Researcher: The starting design is a minibinder against small ribosomal subunit protein uS19c.

Target sequence: MSRSLKKGPFIAAHLLKKINALDKNKKSDEVVVKTWSRSSTILPSMVGHVIGVYNGKQHVPVYVSEQMVGNKLGEFSPTRNFRSHVKSDKKSRR

Starting binder: HHHLSEEEKEELEEEIRELREELKIFQKMREMLKIKLKKVKERLKKASKGKKKYYKEQIKFFKEGIKNTTEEIKEIKEDLKEALALQ

Backbone model:
Amino acid sequence: MSRSLKKGPFIAAHLLKKINALDKNKKSDEVVVKTWSRSSTILPSMVGHVIGVYNGKQHVPVYVSEQMVGNKLGEFSPTRNFRSHVKSDKKSRR
Amino acid sequence: HHHLSEEEKEELEEEIRELREELKIFQKMREMLKIKLKKVKERLKKASKGKKKYYKEQIKFFKEGIKNTTEEIKEIKEDLKEALALQ
């Protein structure tokens, strides 16, 4: 029994409400939604929006494309202070 | 020059596929951020004095995003170049 399957994809409800409100008011092209919710799952309704995603220092704009659906927002706002570029070989588990 | 196991070949091919997908995602992101930046600049030209500060802050936000995305693209391209050289 997988615990992750019982929880389903995490989506910050406040983020989703803001996105839907922008679509309804036809302001999605003009207004950027900022969020700290790096763990929110990207939904199809978010495609075409620019979301300001916090990276530990500042919000960075992330344009959501169809290829991103199902991934987490934080995957597209890398943390520069994390030194991921210097340790890119850490993926080999050594 | 070197013999990769079948497993190592499969891992390398998956890495290359992931890098190409990541590159496409960030390239599209940069292009769309540039489009949004241009739109915000046009809005600033037509903005009332009460809205100018808001649009100037958005311009700074999009410019920094384009800079960060450009750096990310460069890093992905270097990783891709190295992975392709190992084939």

How does it sit?

Modeller: It binds through two helices in the model. On helix 1, I25 and F26 meet target F76, while M29, M32 and L33 cover target V50 and P61 to Y63. Binder K36, K39 and R43 form salt bridges with target D29. On helix 2, F61 and F62 rest on the target's strands around P61. These structures are computed, and every verdict on binding is likewise a prediction, not a measurement.

Researcher: What happens with E to M at position 22 and K to R at position 36?

Modeller: The predicted effect is positive, and this variant becomes the reference. Binder E22 had no steady partner, whereas M22 reaches target F76. R36 trades lysine's salt bridge for hydrogen bonds to the target backbone at S28, D29 and G48, which suits arginine's several donors. Either replacement could be responsible.

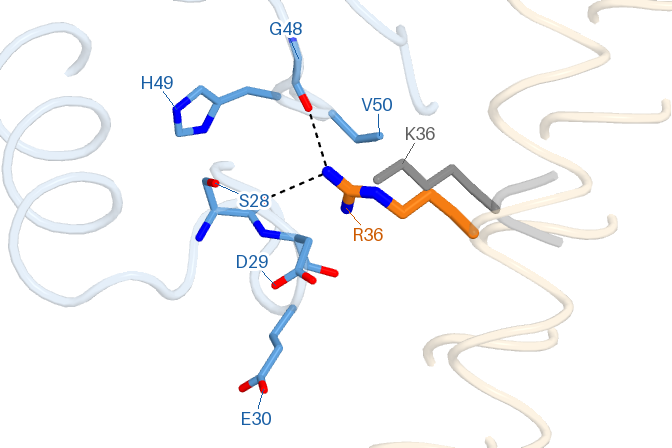
K to R at position 36, with the old side chain gray, the new one orange, and target residues including S28, D29 and G48 blue. Each close-up shows one of several predicted models, with close polar atoms joined by dashes; the text goes by what most predictions agree on, which may be fewer bonds.

Researcher: And F to Y at position 26, R to H at position 36 and F to M at position 61?

Modeller: Computed binding goes down sharply, so the reference stands. Y26 still meets target F76, but the shorter H36 loses the backbone hydrogen bonds, and M61 lets go of target K34, H59 and V60. The pose also shifts, making blame hard to assign.

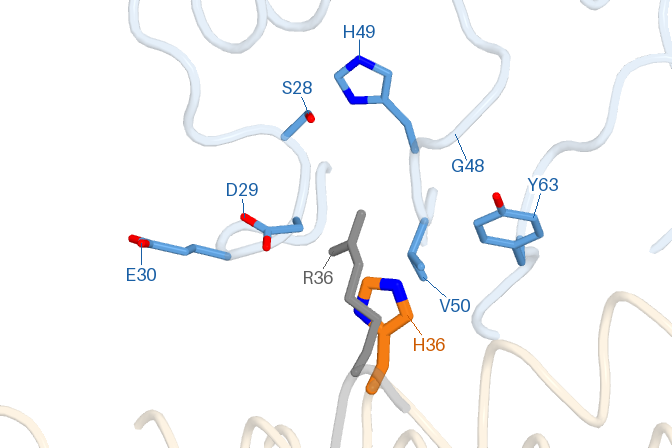
R to H at position 36, near target D29, G48 and V50.

Researcher: What about E to P at position 6 and E to R at position 21?

Modeller: This variant is predicted to bind more tightly and becomes the reference. Binder E21 only grazed target Q67; R21 hydrogen-bonds to its backbone and to target N71. Position 6 has no steady contact either way, so R21 is the likelier cause.

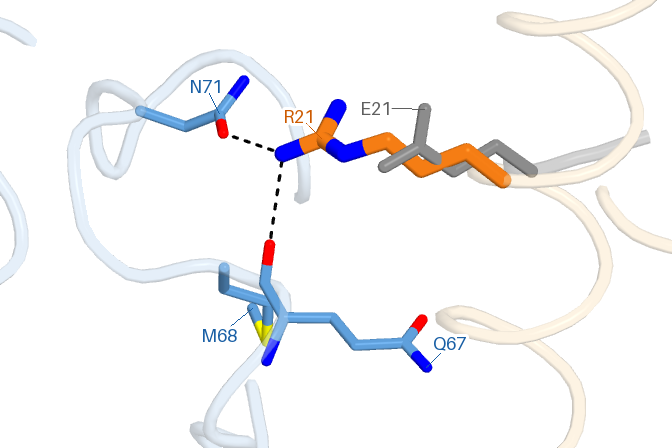
E to R at position 21, near target Q67, M68 and N71.

Researcher: E to W at position 11, E to Y at position 15 and I to W at position 25?

Modeller: The predicted effect is strongly negative, and none is kept. Binder I25 nestled against target Q67, M68 and F76, while both glutamates brushed target K91. Tryptophan may be too bulky at 25, but the variant cannot be placed reliably enough to tell.

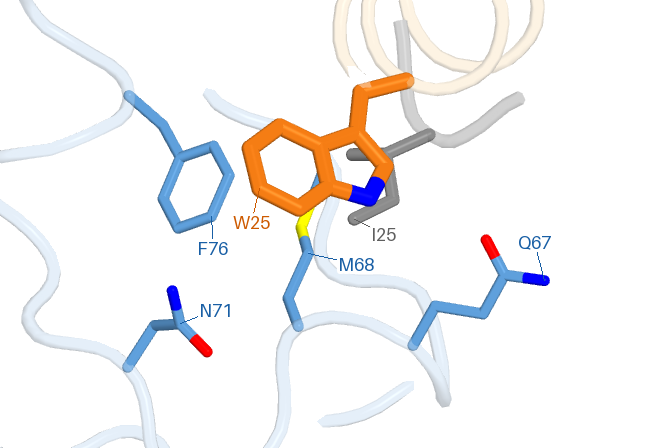
I to W at position 25, with target Q67, M68 and F76.

Researcher: How do K to Q at position 28 and F to L at position 61 fare?

Modeller: The pair is computed to be unfavorable and is dropped. Position 28 stays marginal beside target S65. L61 holds target V32 and P61 but loses H59 and V60, suggesting that leucine covers these strands less well than a flat ring.

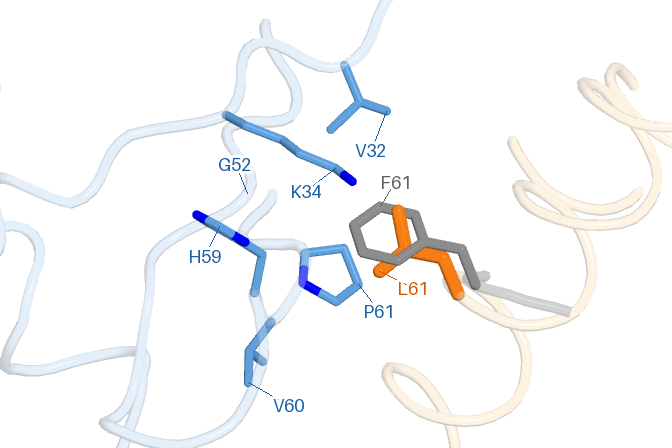
F to L at position 61, near target V32, H59, V60 and P61.

Researcher: V to Y at position 40, with E to F at position 64?

Modeller: Computed binding is about level, so neither is kept. Y40 adds a hydrogen bond to the target's E30 backbone, and F64 lies against target Q58, V60 and P61, where glutamate hardly reached. Meanwhile, binder L33, F61 and F62 lose some packing, which may cancel the gains.

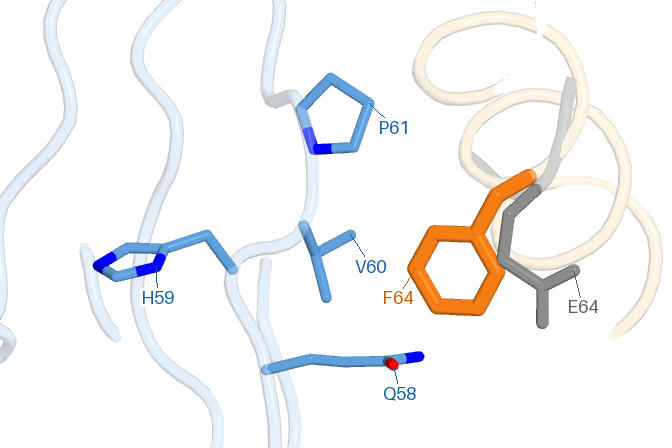
E to F at position 64, near target Q58, V60 and P61.

Researcher: What of E to V at position 18, M to Q at position 22 and E to R at position 71?

Modeller: The predicted effect is roughly neutral, and the reference stays. Position 18 remains unengaged, Q22 gives up target F76, and R71 sits near the like-charged target R80. These contacts do not explain the tolerance, but M22 appears dispensable.

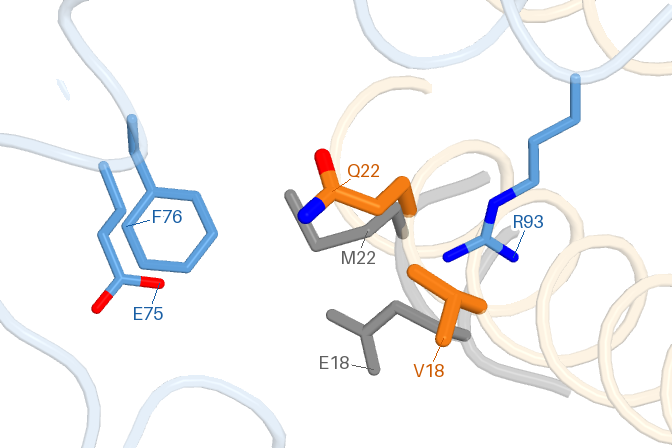
M to Q at position 22 and E to V at position 18, with target E75, F76 and R93.

Researcher: F to I at position 26 and E to V at position 64?

Modeller: This variant is predicted to bind more weakly and is set aside. I26 scarcely reaches target F76, and V64 only skims target Q58, as glutamate did. Losing the contact between aromatic rings is the probable cost.

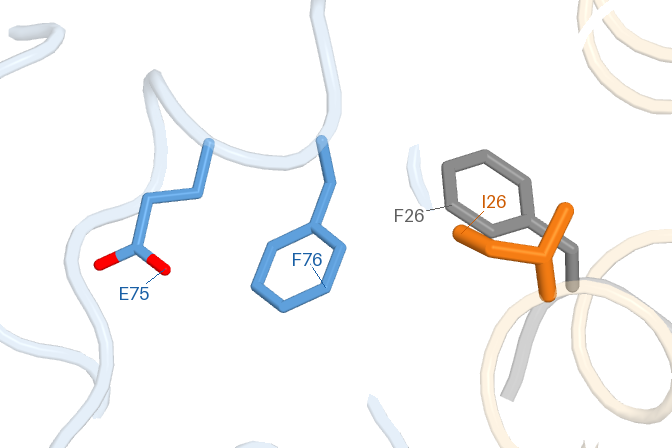
F to I at position 26, near target E75 and F76.

Researcher: And E to A at position 18 with F to H at position 61?

Modeller: They are computed to be highly unfavorable and are discarded. Position 18 still has no partner. H61 retains only a faint touch on target V32 and P61, and binder F62 loses P61. A smaller, more polar ring seems a poor match for this largely hydrophobic patch.

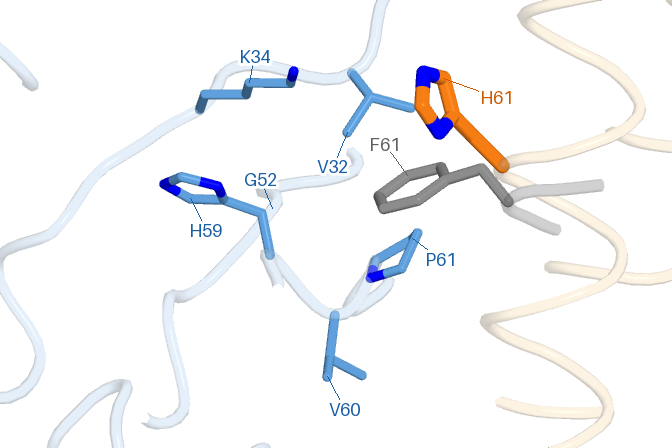
F to H at position 61, near target V32, V60 and P61.

Researcher: R to N at position 43, Y to E at position 54 and F to Y at position 62?

Modeller: Computed binding goes down, leaving the reference in place. N43 loses arginine's salt bridge and backbone hydrogen bond to target D29, plausibly the main cost. However, Y62 also loses target V32, and E54 gives up a glancing contact with target E30.

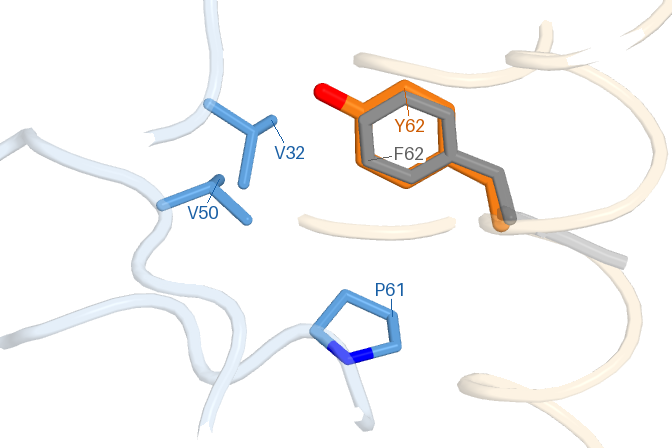
F to Y at position 62, near target V32, V50 and P61.

Researcher: What about K to E at position 39, R to N at position 43 and Y to H at position 55?

Modeller: The predicted effect is negative, so these are dropped. Positions 39 and 43 lose their salt bridges to target D29, and H55 touches target E30 without tyrosine's hydrogen bond. A new bridge from binder E72 to target R83 apparently cannot compensate. The acidic loop seems to favor positive partners.

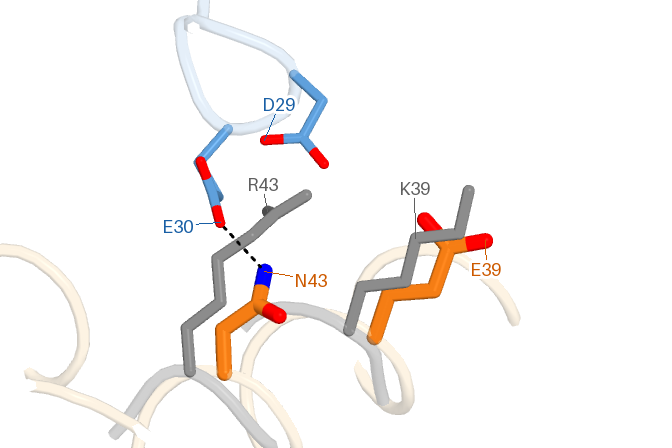
R to N at position 43 and K to E at position 39, near target D29 and E30.

Researcher: K to R at position 39 and Q to L at position 58?

Modeller: Computed binding hardly moves, and neither is adopted. R39 keeps the charge but loses the salt bridge to target D29, suggesting that this bridge is not essential. L58, like glutamine, just brushes target E30 and V32.

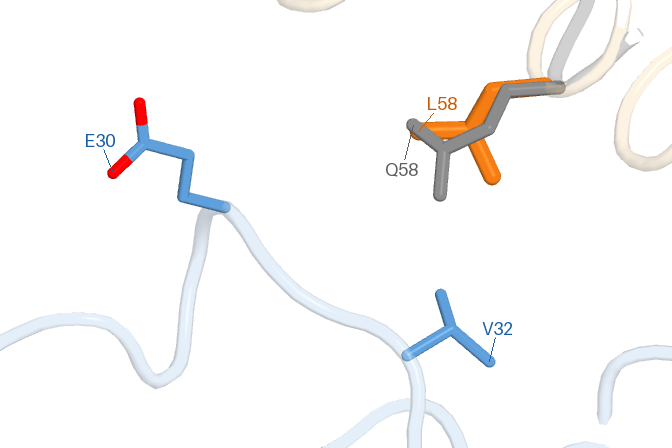
Q to L at position 58, near target E30 and V32.

Researcher: E to L at position 10, E to Q at position 14 and F to E at position 61?

Modeller: The variant is predicted to bind more weakly and is not kept. Positions 10 and 14 have no steady contacts before or after. E61 forms a salt bridge with target K34, which seems not to repay the lost phenylalanine packing.

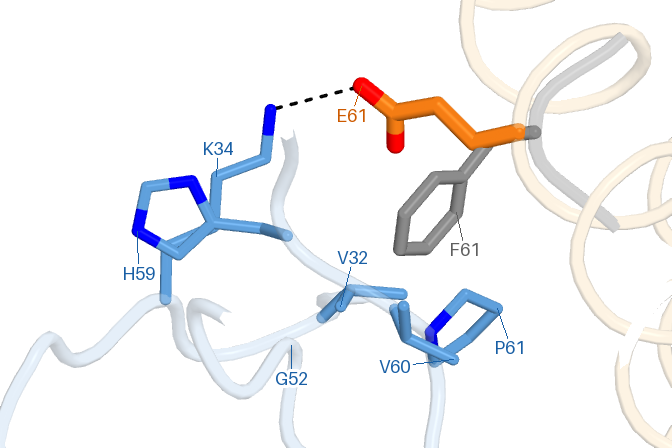
F to E at position 61, near target V32, K34 and P61.

Researcher: How about Y to E at position 55 and F to M at position 62?

Modeller: The predicted effect is about neutral, so the reference holds. E55 loses the hydrogen bond to target E30, and M62 sits more loosely on target V32, V50 and P61. A new hydrogen bond from binder Y54 to the target's V32 backbone may offset this.

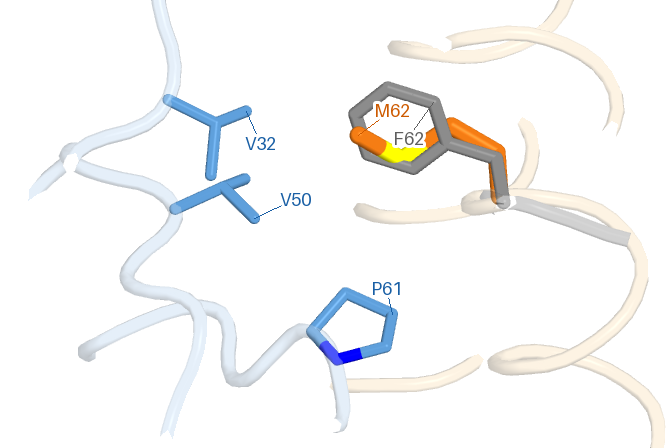
F to M at position 62, near target V32, V50 and P61.

Researcher: K to R at position 24, F to Y at position 26 and E to F at position 64?

Modeller: Computed binding goes up, making this the reference. R24, like lysine, grazes target Q67, and Y26 keeps a ring against target F76. F64 adds packing on target Q58, V60 and P61, although binder L33 and F62 lose P61. Binder M29 gains target M68 and F76, and binder Q58 hydrogen-bonds to the target's E30 backbone. Since F64 also appeared in a neutral variant, the credit belongs to the combination.

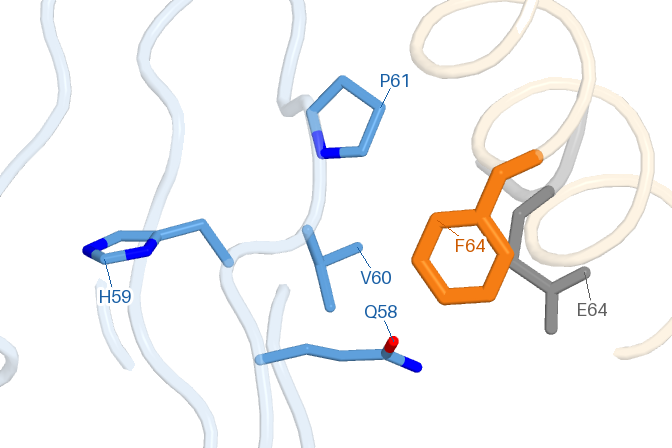
E to F at position 64, with target Q58, H59, V60 and P61.

Researcher: Y to E at position 54 and Q to M at position 58?

Modeller: Computed binding is essentially unchanged, and neither is kept. E54 loses light contacts with target E30 and V31, and M58 loses the backbone hydrogen bond to E30. These contacts appear to matter little.

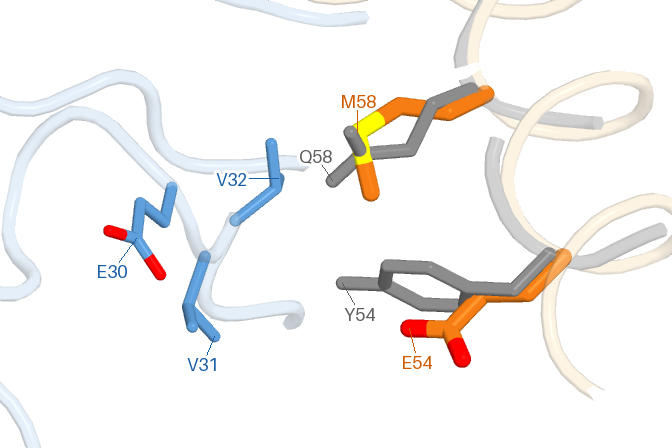
Q to M at position 58 and Y to E at position 54, near target E30, V31 and V32.

Researcher: Which design is best overall?

Modeller: The one carrying P6, R21, M22, R24, Y26, R36 and F64. It is predicted to bind far more tightly than the start, with a confidently modelled interface.

Its sequence: HHHLSPEEKEELEEEIRELRRMLRIYQKMREMLKIRLKKVKERLKKASKGKKKYYKEQIKFFKFGIKNTTEEIKEIKEDLKEALALQ

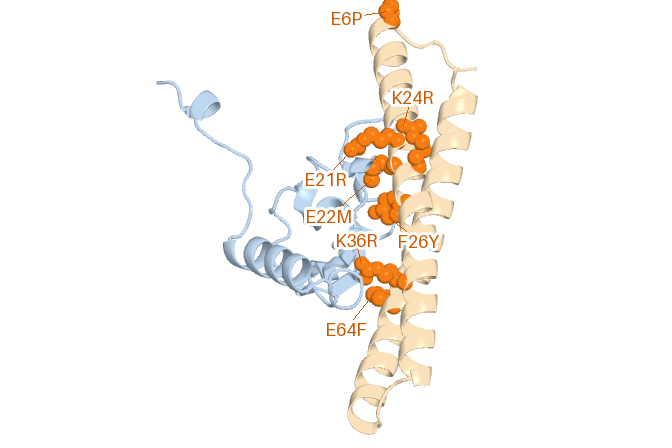
The final complex, with the target pale blue, the binder pale orange and side chains that differ from the start as orange spheres.

Researcher: What does this target want from a binder?

Modeller: The replacements came in groups, so individual roles are inferred. The predictions favor a hydrophobic center flanked by arginines. On the target's strands, they favor phenylalanine at binder position 61, with room for another at 64. Around target M68 and F76, they favor keeping binder I25 and M29, with an aromatic ring at 26. On one flank, binder R21 hydrogen-bonds to target Q67 and N71; on the other, R36 and R43 hold the loop around target D29.

Binder positions 22, 54 and 58 look more forgiving. The predictions argue against smaller or polar residues at 61, isoleucine at 26, shorter neutral side chains at 36 and 43, and, less certainly, tryptophan at 25.